# Mutating a minibinder against a Mesorhizobium valine–tRNA ligase

A lone phenylalanine stands among lysines, an arginine and several polar side chains on a largely helical surface. This is the binding site on our target, valine–tRNA ligase from an unclassified Mesorhizobium, and the sequence used may be just one domain of the enzyme.

Target sequence: MARVEAISLLDAAPREPPKSSSTRQRICLALGSLIDLSAEKARLEKAIAKTEQEIARIAGKLSNEKFVANANPDLVAAERERLGELEGQNARLKIALARICVAG

The binder has 85 residues and meets the site mainly through four strands.

Starting binder: SYTIEEVLKLLDNFDLGKNGIVMITVSKDDDDPTIYVDFPNKKGDIKEVRIPIEGKSEEEIKEIVKKIIEKAESLGVEVIVNIIP

Folding the sequences together gives this model.
Amino acid sequence: MARVEAISLLDAAPREPPKSSSTRQRICLALGSLIDLSAEKARLEKAIAKTEQEIARIAGKLSNEKFVANANPDLVAAERERLGELEGQNARLKIALARICVAG
Amino acid sequence: SYTIEEVLKLLDNFDLGKNGIVMITVSKDDDDPTIYVDFPNKKGDIKEVRIPIEGKSEEEIKEIVKKIIEKAESLGVEVIVNIIP
Repeated sequence: MARVEAISLLDAAPREPPKSSSTRQRICLALGSLIDLSAEKARLEKAIAKTEQEIARIAGKLSNEKFVANANPDLVAAERERLGELEGQNARLKIALARICVAG
Repeated sequence: SYTIEEVLKLLDNFDLGKNGIVMITVSKDDDDPTIYVDFPNKKGDIKEVRIPIEGKSEEEIKEIVKKIIEKAESLGVEVIVNIIP
């Protein structure tokens, strides 16, 4: 338990600036030796898959010209805005997943 | 969430208009697999209903989609099917 945690910190050797970001990542890795990283990885993969499915659903609606033509323009604009929000969320989830894979 | 029977009744009673459209989206998300049915009224207001499909076989899912397609065709409206893995 505790001995593996110290080794994990050494395996995640310090990276250069911004130091506050690197320091926080190492603190998370120390806690991660007490947490099942494979479970957290699986959680992120599932969230990414769910987000990508919602993106595909909304994009599918917006790509159909007849569906869009039959919809209120304000509702179409809201769907386009939500699509952009989901794409940003997906990007952030993928960054989080990449950080776990590096630490793992 | 709606049963297939409730969706068919909604389509019968919804003001889709002569040139209306119904979009069926099949989402096989393992956590919450769902069929979405979206249909604008004449004013462009979109009704979206959700049919949970957790635990349903591929054949059961196909039958649900078939029933919605048949209902929409009987109403004279276009149907679009979008399947998401």

All structures here are predicted, and every outcome comes from scoring their interfaces, with nothing measured. Each mutant is compared with its parent, the best design up to that point.

## 1. Histidine in place of Ile21

Ile21, on the binder's first strand, rests against the target's Lys66, Phe67 and Asn70. With histidine here, the mutant ranks worse and is dropped. No reliable binding arrangement emerges, so we can only infer that a polar ring is a poor partner for Phe67.

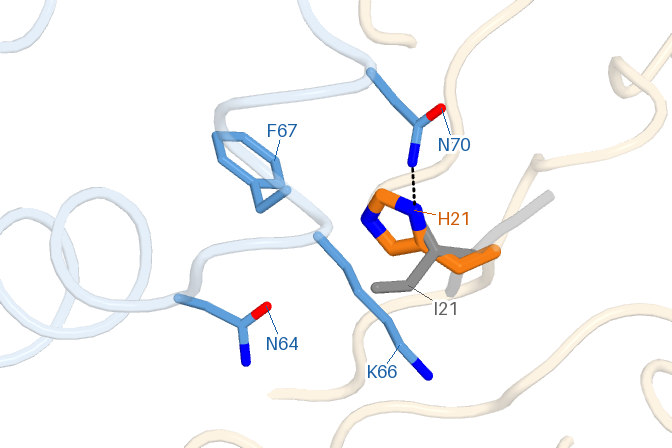
Histidine in place of Ile21, with the old side chain gray, the new one orange, and target residues Asn64, Lys66, Phe67 and Asn70 blue. Throughout, dashed lines are the polar contacts of just the one model drawn; the discussion ignores those that don't recur across predictions.

## 2. Leucine in place of Met23

Further along that strand, Met23 reaches the target's Lys61, Asn64 and Phe67. Predicted affinity hardly moves with leucine, so methionine stays. Leucine misses Asn64 but still covers Lys61 and Phe67, which may be most of what this position contributes.

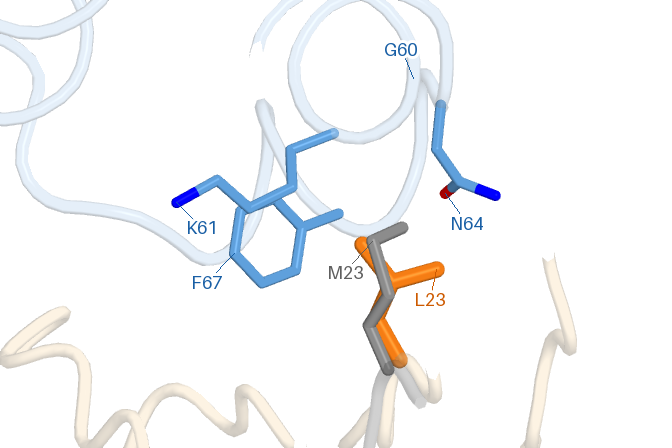
Leucine in place of Met23, beside target Gly60, Lys61, Asn64 and Phe67.

## 3. Serine in place of Thr25

Thr25, also on the first strand, lies against target Arg57. The serine mutant ranks better and becomes the parent. Serine keeps that contact, while binder Asn82 gains a hydrogen bond to the Arg57 backbone and touches target Gly60. Binder Ile84 loses touch with target Ala56. Removing threonine's branching methyl group may let the target helix settle differently against the strands.

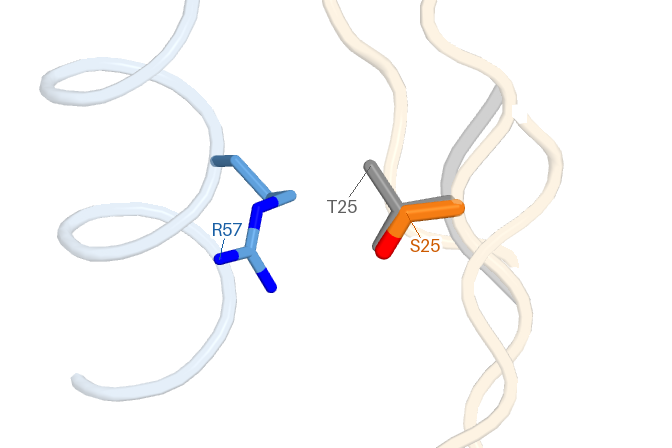
Serine in place of Thr25, beside target Arg57.

## 4. Alanine in place of Asp31

Asp31 sits in a binder loop and forms a salt bridge with target Lys46. Predicted affinity falls with alanine, and the parent stands. The small, neutral side chain finds no lasting partner, so the lost charge pair is the likely cost.

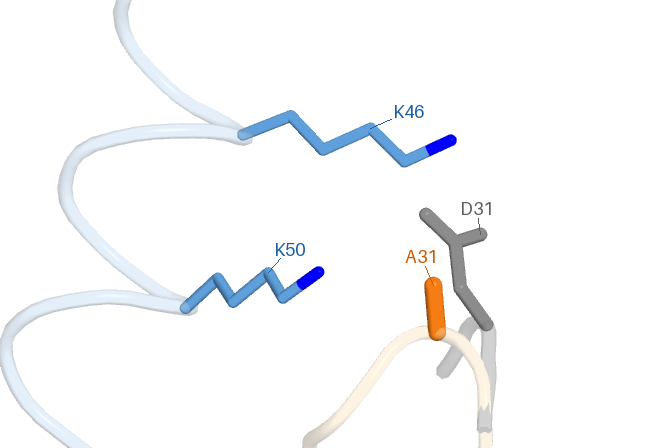
Alanine in place of Asp31, with target Lys46 and Lys50.

## 5. Alanine in place of Asp38

On the binder's second strand, Asp38 makes a salt bridge with target Lys61 and touches Phe67. The alanine mutant ranks level with the parent and is not adopted. Alanine still touches Phe67, and the backbone of binder Asn19 gains a hydrogen bond to target Asn70, while binder Asn82 loses its contacts. Perhaps this salt bridge only just repays the cost of stripping water from its charges.

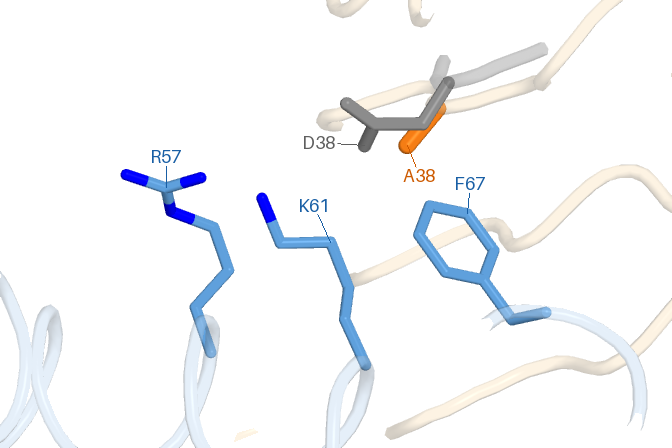
Alanine in place of Asp38, with target Arg57, Lys61 and Phe67.

## 6. Glutamate in place of Asp31

This mutation lengthens the loop side chain that pairs with target Lys46 by one methylene group. Predicted affinity decreases, so aspartate remains. Glutamate touches the lysine without forming the salt bridge, which suggests that the charge must also sit at a suitable distance.

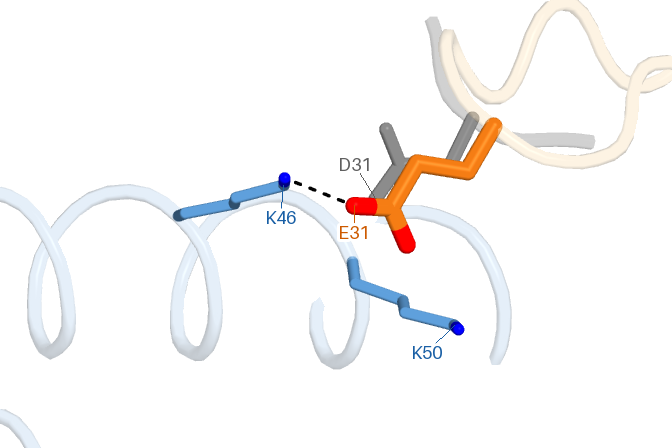
Glutamate in place of Asp31, with target Lys46 and Lys50.

## 7. Arginine in place of Tyr36

Tyr36, on the binder's second strand, leans on target Arg57. The arginine mutant is far inferior by the score and is discarded. The new side chain still meets Arg57, bringing two positive charges together, and repulsion probably explains much of the drop. Binder Ser27 also loses its hydrogen bond to target Gln53, and binder Asp38 its salt bridge to target Lys61.

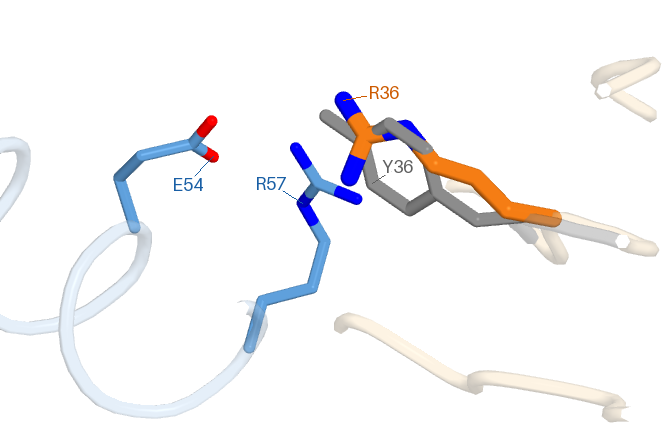
Arginine in place of Tyr36, with target Glu54 and Arg57.

## 8. Tryptophan in place of Ile21

In the current parent, Ile21 contacts the target's Lys66 and Phe67. Tryptophan is predicted to diminish binding sharply, and isoleucine stays. The complex cannot be modelled with confidence. A plausible reading is that the double ring, though hydrophobic, is too bulky for the space.

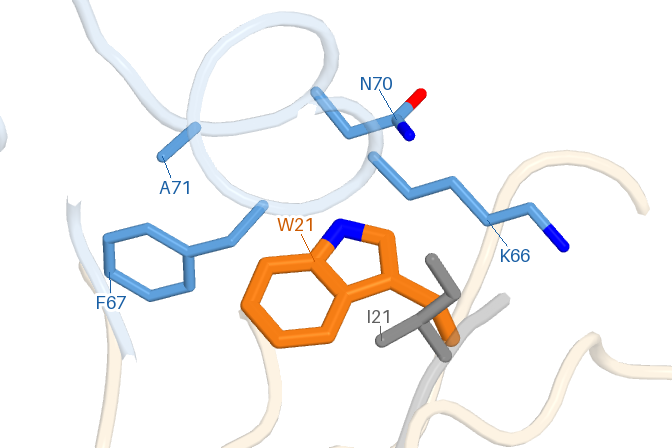
Tryptophan in place of Ile21, with target Lys66, Phe67, Asn70 and Ala71.

## 9. Aspartate in place of Ile21

The same binder position, next to target Lys66 and Phe67, now receives a negative charge. This mutant ranks far worse and is set aside. Again there is no trustworthy arrangement to inspect. Any attraction to the lysine seems outweighed by the cost of trading a hydrocarbon for a carboxylate beside a nonpolar ring.

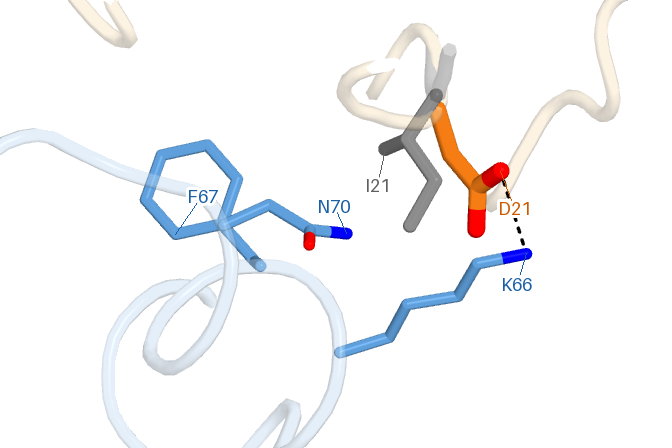
Aspartate in place of Ile21, with target Lys66, Phe67 and Asn70.

## 10. Tyrosine in place of Asn82

From the binder's fourth strand, Asn82 hydrogen-bonds to the backbone of target Arg57 and touches Gly60. With tyrosine, predicted affinity falls, leaving the parent in place. Tyrosine bonds to the backbone of target Ala56 instead and lies against Ala56 and Gly60. Meanwhile binder Met23 parts from target Asn64, and binder Ser25 from Arg57, so the larger residue may prop the surfaces apart.

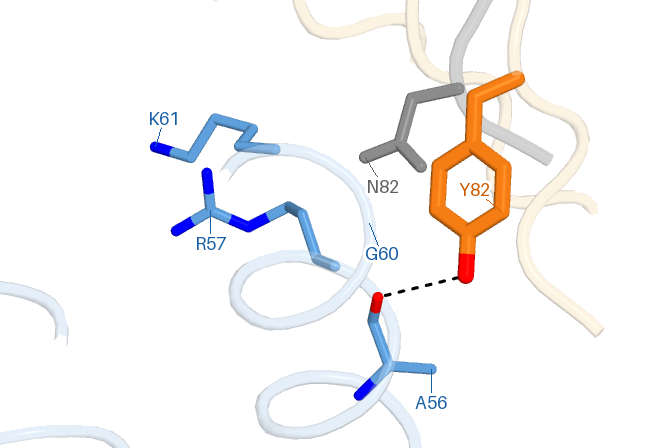
Tyrosine in place of Asn82, with target Ala56, Arg57, Gly60 and Lys61.

## 11. Aspartate in place of Glu78

Glu78, on the binder's fourth strand, lies along target Lys66 and pairs with its charge. The aspartate mutant is inferior by the score and is not kept. Both interactions survive, so the local contacts do not explain the result. The shorter reach may shift the binder, since its Ser27 and Asn82 lose their hydrogen bonds to the target.

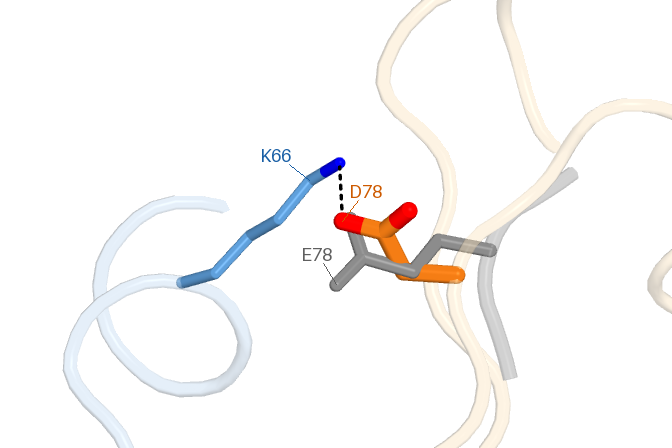
Aspartate in place of Glu78, beside target Lys66.

## 12. Leucine in place of Asn19

Asn19, in a binder loop, only grazes target Asn70. Leucine ranks worse, and asparagine is retained. The leucine makes no consistent contact, and target Lys66 now rests on binder Ile80 instead of Ile21. The cause is unclear, although asparagine can adopt loop conformations that leucine tolerates poorly.

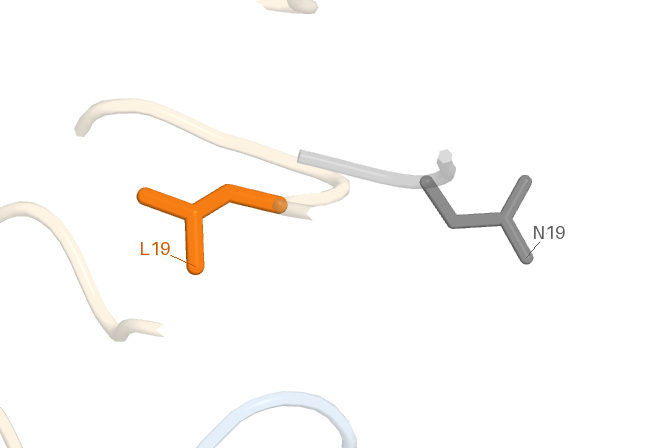
Leucine in place of Asn19, with the old binder laid onto the new pose and no target residue near enough to draw.

## 13. Aspartate in place of Asn82

Here an acid of similar shape replaces the binder amide that contacts target Gly60 and the Arg57 backbone. Predicted affinity decreases, and the parent is unchanged. Aspartate merely brushes Gly60. Its charged side chain cannot donate a hydrogen bond to a backbone carbonyl, which may leave it poorly accommodated. Binder Met23 and Ser27 also lose contacts with target Asn64 and Gln53, respectively.

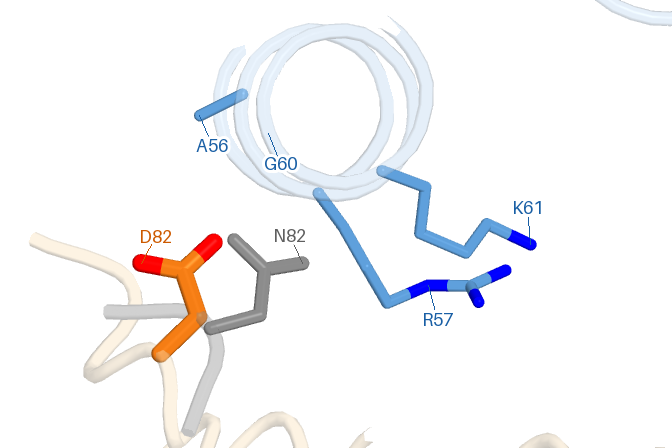
Aspartate in place of Asn82, with target Ala56, Arg57, Gly60 and Lys61.

## 14. Phenylalanine in place of Ile84

Near the binder's C-terminus, Ile84 sits against target Gln53 and Arg57. Phenylalanine is predicted to diminish binding and goes no further. The ring keeps both contacts and adds target Ala56, while binder Asn82 loses its hold on the helix. Crowding is possible, but the contacts do not settle it, because mutant 5 loses the same Asn82 contacts at no net cost.

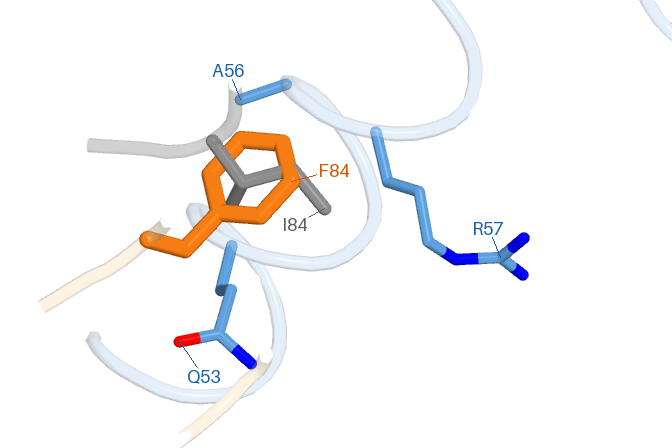
Phenylalanine in place of Ile84, with target Gln53, Ala56 and Arg57.

## 15. Serine in place of Ile21

Serine takes over the binder position that touches target Lys66 and Phe67. Predicted affinity falls steeply, so the parent keeps isoleucine. Serine makes only glancing contact with target Phe67 and Asn70, probably leaving the ring poorly covered. Together with histidine, tryptophan and aspartate, it suggests that both size and nonpolar character matter here.

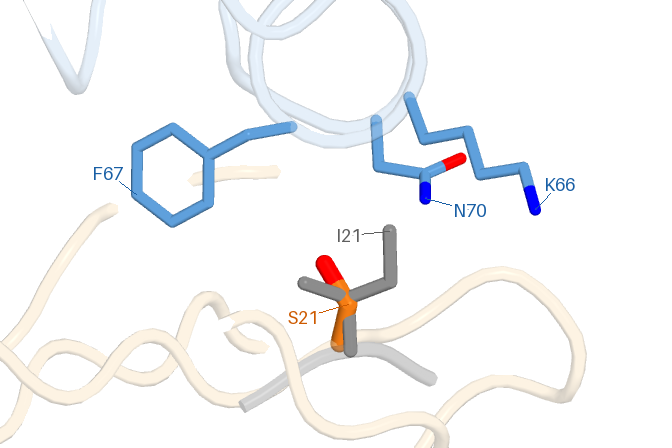
Serine in place of Ile21, with target Lys66, Phe67 and Asn70.

## 16. Valine in place of Ser27

Ser27, on the binder's first strand, hydrogen-bonds to target Gln53. The valine mutant is superior by the score and becomes the parent, carrying Ser25 with it. Valine nestles against Gln53, binder Ile84 regains target Ala56, and the backbone of binder Asn19 bonds to target Asn70, although binder Asn82 loses its contacts. Nonpolar packing and valine's preference for strands may be worth more than a hydrogen bond that water can replace.

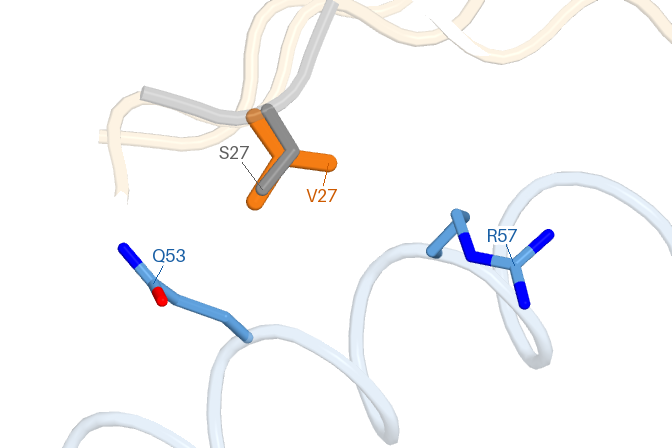
Valine in place of Ser27, with target Gln53 and Arg57.

## 17. Phenylalanine in place of Ser25

The binder's Ser25 touches only Arg57 on the target. With phenylalanine, predicted affinity rises, and the mutation is kept. The ring spans target Arg57, Gly60 and Lys61, while binder Asp38 gives up a salt bridge to Arg57. Glycine has no side chain and probably leaves a hollow for the ring, lined by the hydrocarbon stems of arginine and lysine. Neither serine nor phenylalanine branches at the beta carbon, which may help explain why both outrank threonine.

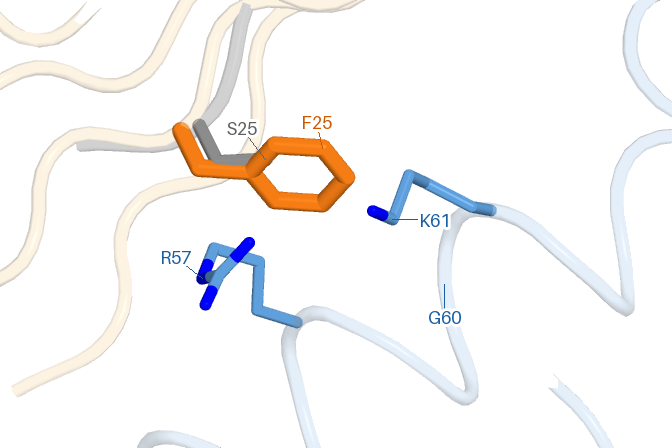
Phenylalanine in place of Ser25, with target Arg57, Gly60 and Lys61.

## What this target wants from a binder

The best design is mutant 17, with phenylalanine in place of the original Thr25 and valine in place of Ser27. It ranks far better than the start, and its interface is predicted with confidence.

Final binder: SYTIEEVLKLLDNFDLGKNGIVMIFVVKDDDDPTIYVDFPNKKGDIKEVRIPIEGKSEEEIKEIVKKIIEKAESLGVEVIVNIIP

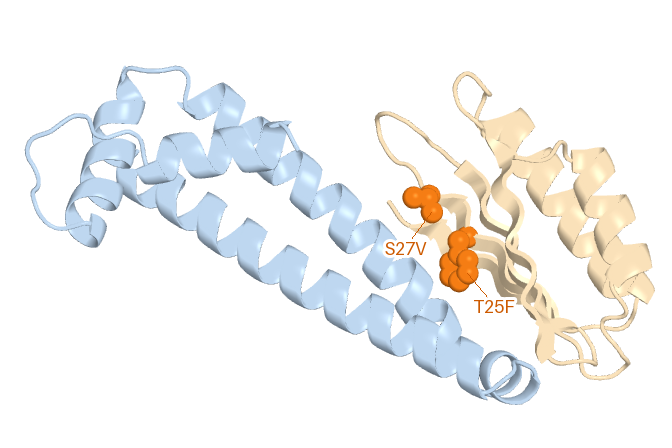
The whole final complex, with the target pale blue, the binder pale orange, and side chains that differ from the start as orange spheres.

The predictions favor medium-sized nonpolar side chains around target Phe67. Binder Ile21 outranks every replacement tried, while position 23 accepts methionine or leucine. Binder Pro40 and Ile46 complete this patch, though neither is tested. Along the target helix from Gln53 to Lys61, the favored binder residues are an aromatic ring at 25, valine at 27, tyrosine at 36 and isoleucine at 84.

Around this packing, acidic binder residues meet the target's positive charges. In the final model Asp31 pairs with Lys46 and Lys50, and Glu78 with Lys66, and at both positions the other acid ranks worse. Binder Asp38 appears dispensable, while the salt bridges from binder Asp29 and Glu48 remain untested.

The predictions disfavor a polar or oversized residue at binder position 21 and a positive charge at 36, facing target Arg57. They also prefer the binder's asparagines to leucine at 19 and to tyrosine or aspartate at 82. Added bulk seems to help where the target leaves room for it, as it does opposite binder position 25.